# Side-chain preferences at a minibinder interface with a bacterial Aha1-like protein

The target is a bacterial Activator of Hsp90 ATPase homologue 1/2-like C-terminal domain-containing protein: MKETHFSIHIHASRERVWKILWDDETFRDWADLIDEGTYMKGLLQEGQTVEFISSVNGYGVTSLVEKLRPHEYISFRHSTDTKETGQQEREQEWTGGRESYTLTEENGGTLLVIKTDIPKEQEETFAVRLPQALERIKELAEEE

The starting design is a minibinder of 63 residues: MTLEEYARALEREDPEVARQFRAHVERFRRKFPGVDASLRLLVDSFFFEERIPGWRRYRALLQ

This is the structural model for those sequences.
């Protein structure tokens, strides 16, 4: 896996951006650009696990919330205990990888930085999809 | 290697996987219309979305 960084400047408060990131309806909206039908199951609490699951393909990951500072920072560590319905093979490419979201106040808005460990076979895929998702997050956060 | 050459190679291994790959290419182009996708990107994106048993064998057909 390779750690990759993505960022975008958003003309909205950190609190607004945080809400867009993690509220169920908006999460499903922007996460769809990463993997179709993605939803989150569980609560974002430090030391707890959450599941990120595609409702379309059933593939997902279970992630430990390692650190949580509301409106500022969250980090996840991925594991292999998420079930894939009907699969004969199980991919563990994401196991042990980390993903973090950092929000900092910048010029009256928010700088959002996503750092994520990406398997080598997925580097180009995420280089396309992550920026698209970030633009959607920006669009949603900047809506009135 | 061209997209069509790869698709034909897939078809020789498994016609259903080839059908799914061709459908994925169409969906990818509609979802990301501004992206000039390389064959490698299309293939890796396909296997990211479709969890096909033995997918590494099919991916290895890339040149």
């Amino acid at each position: 896996m390779k750690e990759t960084h993505f960022s975008i400047h958003i003309h909205a408060s950190r609190e607004r951006v945080w809400k867009i990131l993690w509220d169920d309806e908006t999460f499903r909206d922007w996460a769809d650009l990463i993997d179709e039908g993605t939803y989150m199951k569980g609560l974002l609490q430090e030391g707890q696990t959450v599941e990120f699951i595609s409702s379309v393909n059933g593939y997902g990951v279970t992630s430990l919330v390692e650190k949580l500072r509301p409106h500022e920072y969250i980090s996840f560590r991925h594991s292999t205990d998420t079930k894939e319905t009907g699969q004969q093979e199980r991919e563990q490419e994401w196991t042990g990888g980390r993903e973090s979201y950092t929000l900092t106040e910048e010029n009256g808005g928010t700088l959002l930085v996503i750092k994520t460990d990406i398997p080598k076979e997925q580097e180009e895929t995420f280089a396309v999809r992550l920026p698209q998702a970030l633009e959607r997050i920006k669009e949603l956060a900047e809506e009135e | 290697m061209t997209l069509e050459e790869y698709a034909r190679a897939l078809e020789r291994e498994d016609p259903e996987v080839a059908r799914q790959f061709r459908a994925h290419v169409e969906r990818f182009r509609r979802k990301f219309p501004g992206v000039d996708a390389s064959l490698r990107l299309l293939v890796d994106s396909f296997f990211f979305e479709e969890r096909i048993p033995g997918w590494r064998r099919y991916r290895a057909l890339l040149q």

The site comprises a target helix bearing T125, F126, V128 and R129, the adjoining stretch from D32 to E36, and loops that supply N57, R90, E93, E121 and Q122. The binder meets it with L41, D44, S45, F48 and E49 of helix 3, flanked by K31 and F32 around the end of helix 2 and by arginines in and just before helix 4. All structures and outcomes here are computed rather than measured, and reflect how a structure prediction model rates each mutant's interface.

## The binder helices facing target R129 and E36

The first mutant combines S45D and E49Q in helix 3, and its predicted binding is stronger than that of the starting design. Binder S45 hydrogen bonds to target T125 and R129; the aspartate stays against T125 and forms a salt bridge with R129. Position 49 gives up its own salt bridge to that arginine and gains hydrogen bonds with target D35 and, through the backbone, N57. Neither change can be credited alone, and both enter the running best.

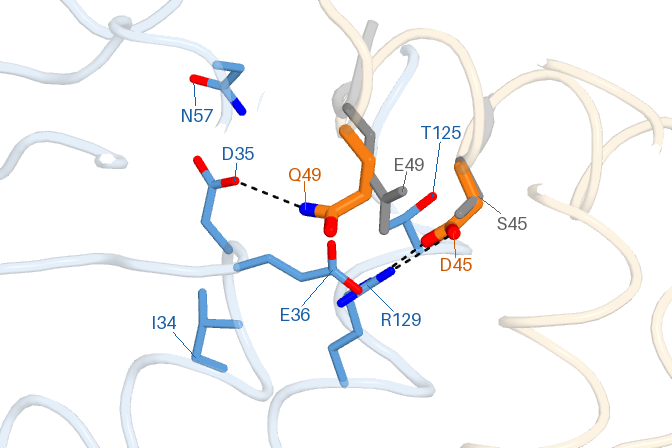
S45D and E49Q near target D35, N57, T125 and R129, with old side chains in gray, new ones in orange and target residues in blue. These views use one predicted model apiece and draw its polar contacts as dashes; a bond that most other predictions lack is treated as absent in the text.

D45E scores far below the running best. Glutamate retains the charge that pairs with target R129, yet the binder can no longer be placed reliably. There are no new contacts to interpret, but the additional methylene may leave the carboxylate poorly positioned.

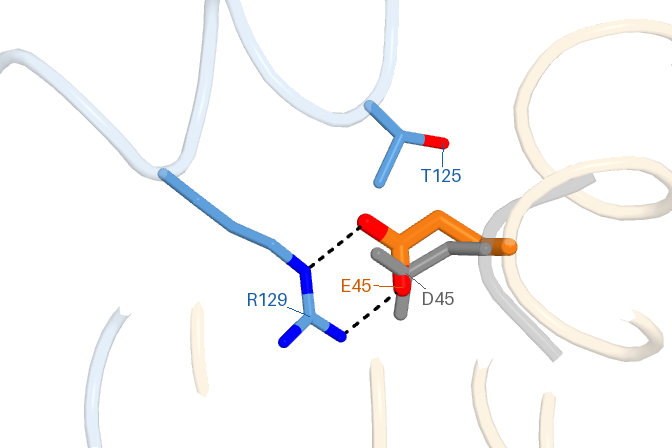
D45E beside target T125 and R129.

With R27K, in helix 2, predicted affinity is essentially unchanged. The arginine only grazes target E36, whereas the lysine forms a salt bridge with it; elsewhere, binder P53 loses contact with target Q88. A new ion pair evidently need not improve an interface, and R27 is retained.

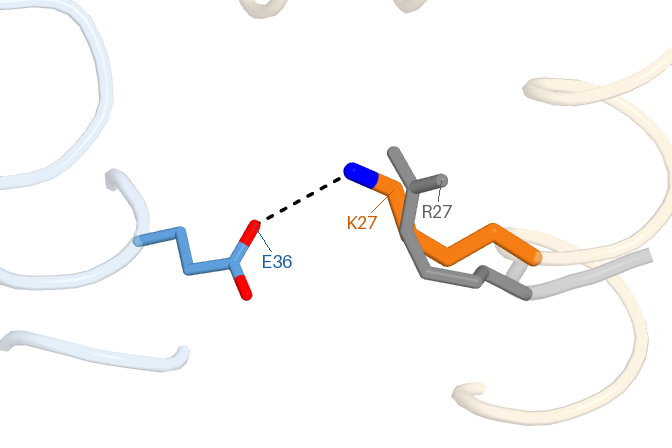
R27K beside target E36.

Q49F raises predicted affinity. The glutamine's hydrogen bonds to target D35 and N57 disappear, and the phenyl ring lies among target I34, D35, T125, F126 and R129. Covering this partly nonpolar patch appears to be worth more than the polar bonds it replaces. F49 joins D45 in the running best.

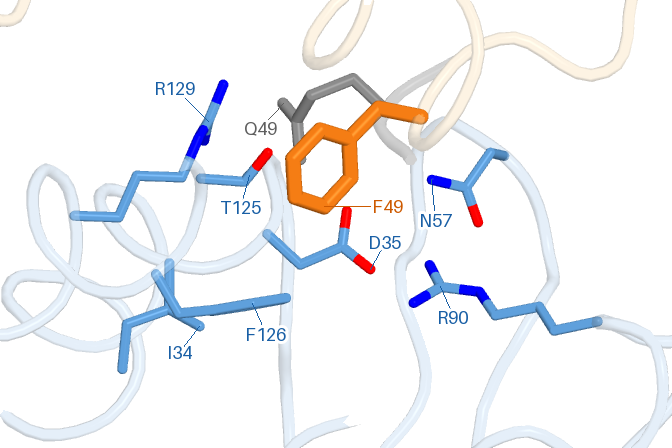
Q49F among target I34, D35, T125, F126 and R129.

The D45N mutant has much weaker predicted binding and yields no dependable model of the complex. Asparagine is about the size of aspartate but cannot form the salt bridge with target R129. Taken with the glutamate result, this suggests that position 45 depends on both charge and length.

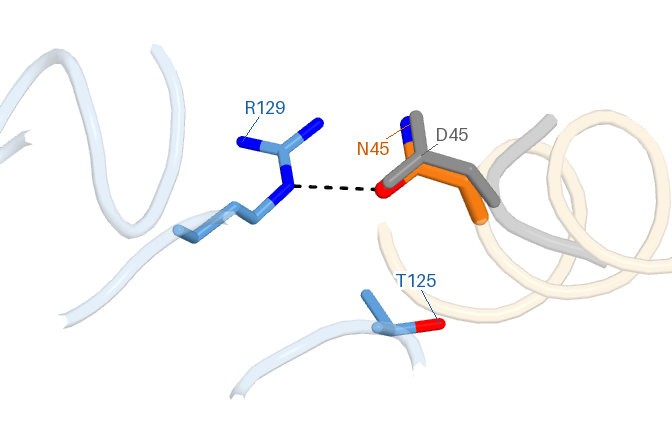
D45N beside target T125 and R129.

## The phenylalanines of helix 3 and the preceding loop

F48H scores below the running best. Binder F48 rests against target E93, W94, Q122 and F126. Histidine keeps Q122 and F126, even adding a hydrogen bond to the former, but no longer reaches E93 or W94. The smaller, more polar ring probably fills this aromatic neighbourhood less well.

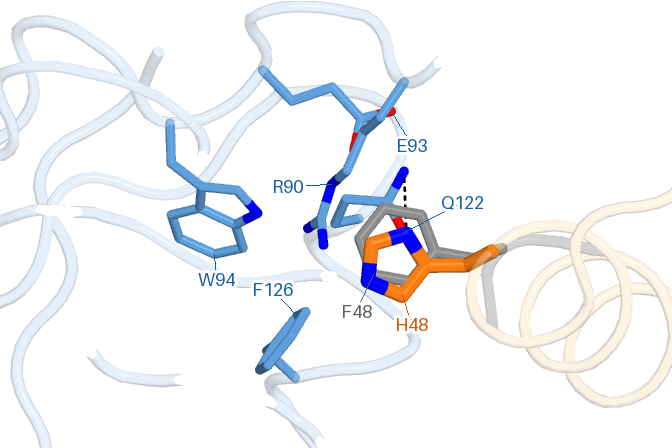
F48H among target E93, W94, Q122 and F126.

For F32N, in the loop after helix 2, predicted affinity is far lower. The phenylalanine lies against target L33, R129 and Q132, while the mutant has no trustworthy bound arrangement. A short amide presumably cannot replace a ring that covers a leucine and the aliphatic parts of longer side chains.

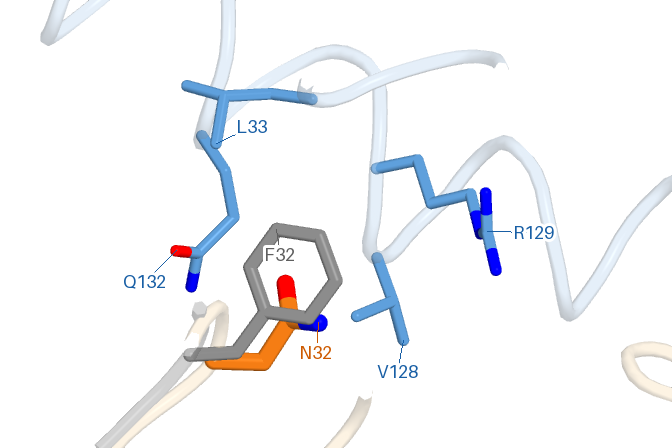
F32N near target L33, V128, R129 and Q132.

F48R makes predicted binding much weaker. The arginine forms a salt bridge with target E93, but loses the ring's contacts with W94 and F126 and brings a positive charge close to target R90. Repulsion and lost aromatic packing together may explain why it fares worse than histidine. F48 stays.

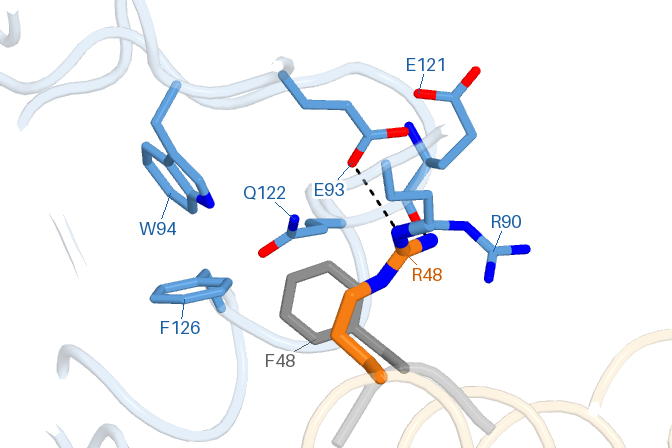
F48R among target R90, E93, W94, Q122 and F126.

F49P lowers predicted affinity. Proline touches target D35 and Y59, giving up I34, T125, F126 and R129. The whole binder shifts, gaining contacts with target E124 while its K31 loses a salt bridge to target D32. Removal of the ring and proline's tendency to disturb a helix could both contribute.

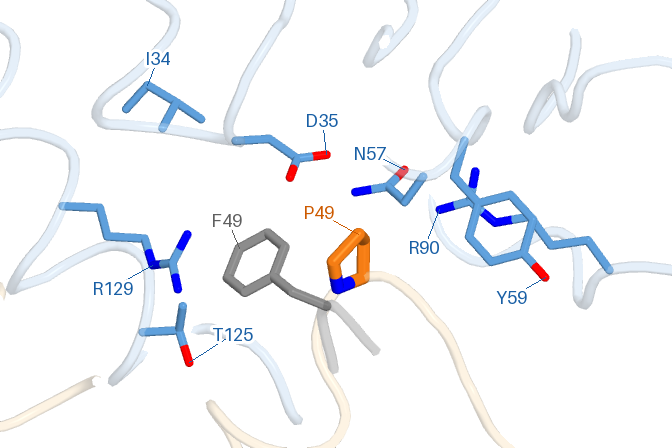
F49P near target I34, D35, Y59, T125 and R129.

## Along the target surface from E121 to R129

H24W, in helix 2, scores about level with the running best. Histidine makes only marginal contact with target R129, and the much larger tryptophan does no more. The added bulk seems to find no target surface to cover, so the change is not carried forward.

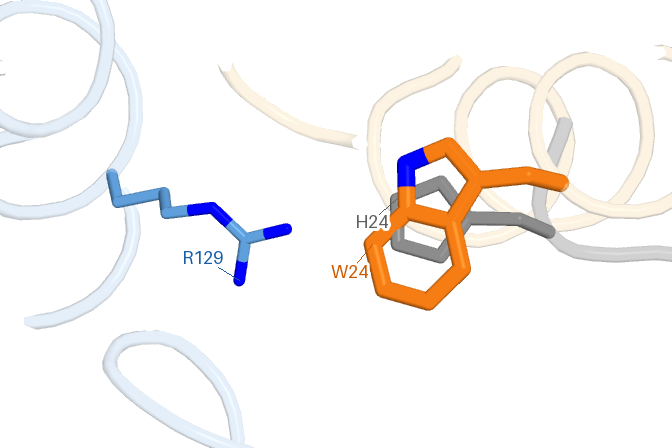
H24W near target R129.

Predicted binding is weaker with F49W. The indole preserves the phenylalanine's contacts with target I34, D35, F126 and R129, and the residue adds hydrogen bonds with T125 and, through the backbone, N57. These contacts do not explain the decline, although the larger ring may fit less comfortably. F49 is retained.

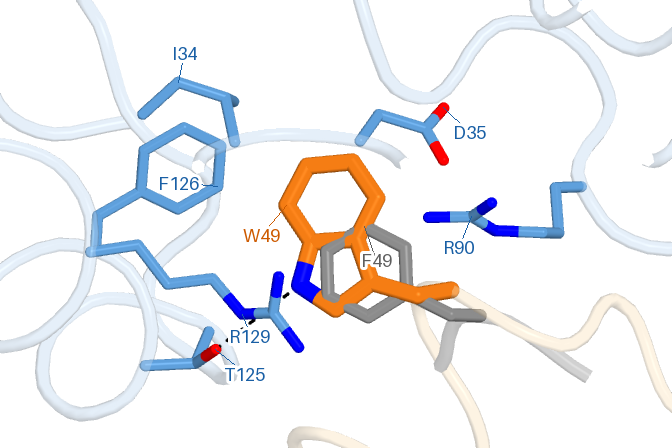
F49W among target I34, D35, T125, F126 and R129.

The D44F mutant, altered in helix 3, scores far above the running best. The aspartate scarcely reaches target Q122, whereas the phenylalanine lies against target E121. Binder R59 also gains a salt bridge with E121, and binder F48 a backbone hydrogen bond with target R90. The benefit may come both from new packing and from removing a negative charge near the acidic target residues E121 and E124. F44 is carried forward.

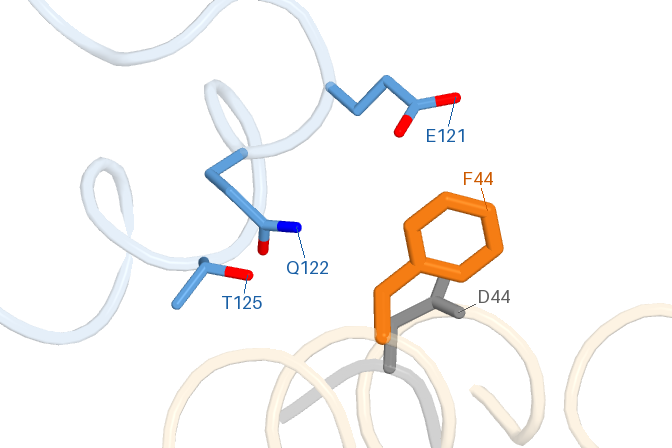
D44F near target E121, Q122 and T125.

F28Y, in helix 2, gives higher predicted affinity and enters the running best. Both rings only skim target V128 and R129, so the contacts offer no explanation. The hydroxyl might act indirectly, through the binder's own structure, but this is conjecture.

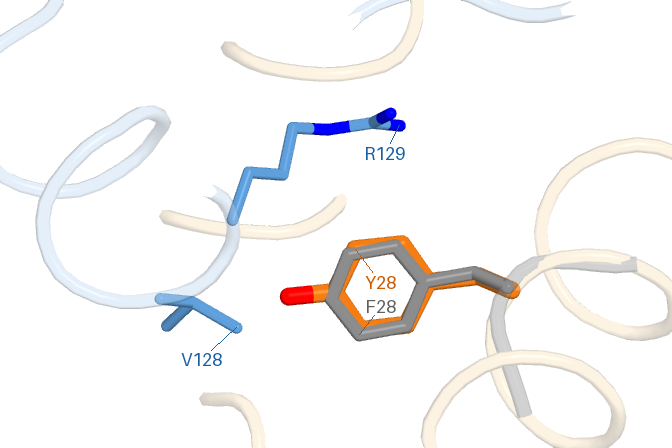
F28Y near target V128 and R129.

With D45L, predicted binding is far weaker. The aspartate touches target T125 and pairs with R129, while the leucine mutant cannot be docked with any certainty. A nonpolar side chain is thus no substitute either, which supports the inference that a short acid is needed here.

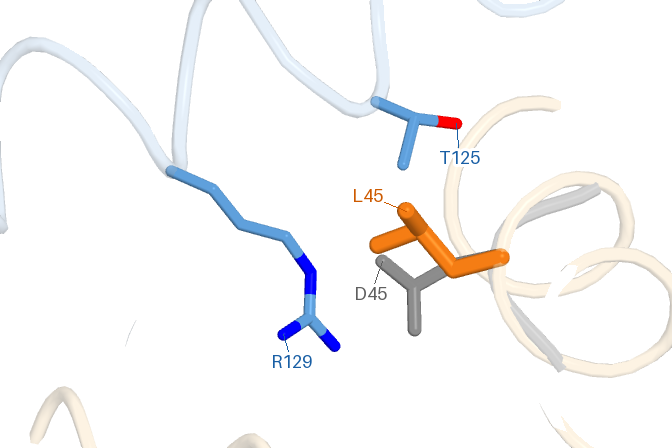
D45L laid onto the earlier design's pose, beside target T125 and R129.

F49Q, which restores the earlier glutamine, scores below the running best. The hydrogen bonds to target D35 and N57 return, but position 49 loses T125 and F126, and binder F48 trades target E93 and P119 for D35 and T125. The preference for phenylalanine therefore persists with F44 and Y28 present, plausibly because the ring covers this patch better.

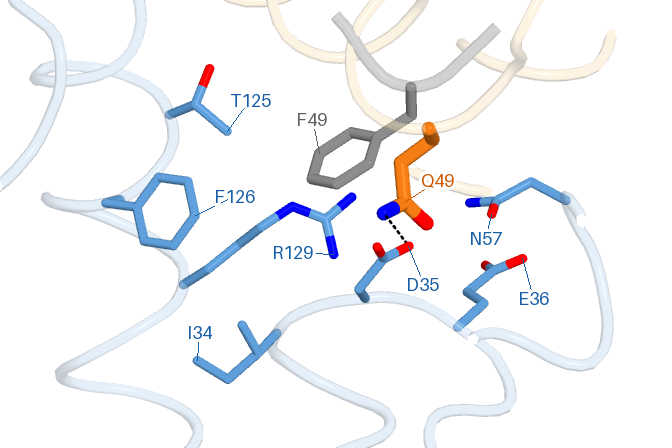
F49Q among target D35, N57, T125, F126 and R129.

## The target-facing side of helix 2

Y28R lowers predicted affinity sharply, leaving the binder's placement unresolved. The tyrosine has only glancing contact with target V128 and R129, so lost contacts hardly account for an effect this large. Arginine may be repelled by R129, or it may disrupt packing within the binder that either aromatic ring supports. Y28 stays.

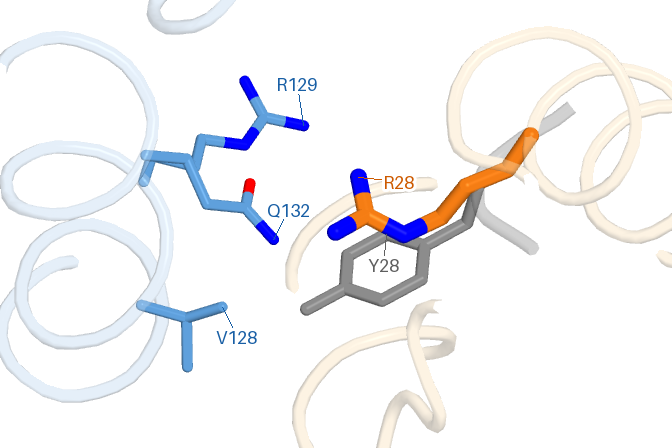
Y28R near target V128, R129 and Q132.

K31V leaves predicted binding about the same. The lysine forms a salt bridge with target D32, hydrogen bonds to its backbone and leans on L33; valine retains only a faint contact with L33. These interactions apparently contribute little overall, perhaps because water competes well for the charged groups. The running best keeps K31.

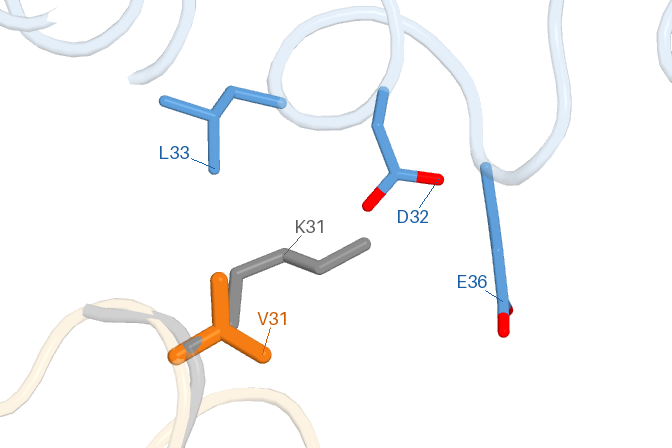
K31V near target D32, L33 and E36.

## The interface as a whole

The best design overall carries F28Y, D44F, S45D and E49F, the last reached by way of glutamine. It scores far above the starting design, and its interface is predicted with confidence.

Its sequence is: MTLEEYARALEREDPEVARQFRAHVERYRRKFPGVDASLRLLVFDFFFFERIPGWRRYRALLQ

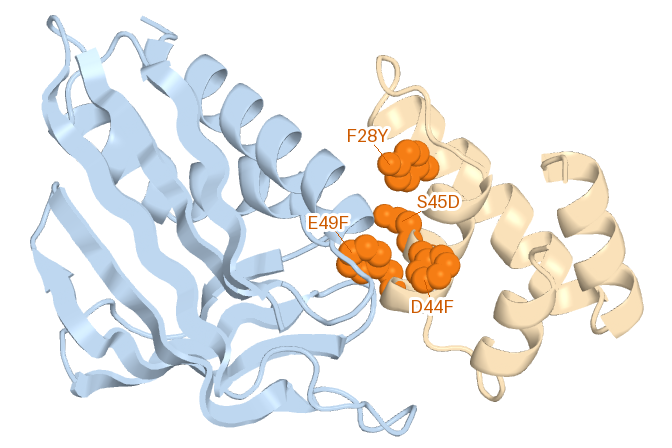
The final complex, with the target in pale blue, the binder in pale orange and the side chains that differ from the start as orange spheres.

The predictions favor a binder that presents a short acid amid aromatic rings on helix 3. Aspartate at position 45 pairs with target R129, while phenylalanines lie against target E121 from position 44, W94 and F126 from position 48, and T125, F126 and R129 from position 49. Outside this helix, they favor phenylalanine at position 32, against target L33 and R129, and tyrosine at position 28, although its role is unclear. Binder R51, R56 and R59 form modelled salt bridges with target E93, E91 and E121, respectively, but no mutant tests their importance. Binder positions 24, 27 and 31 each tolerate the one alternative tried.

The changes to avoid, on these predictions, are lengthening or neutralizing the acid at binder position 45, restoring aspartate at 44, placing arginine at 28 or 48, and exchanging the phenylalanines at 32, 48 or 49 for polar residues. Position 49 also prefers phenylalanine to proline or the larger tryptophan. At this site, a ring of suitable size generally does more for predicted affinity than an additional hydrogen bond or a peripheral salt bridge.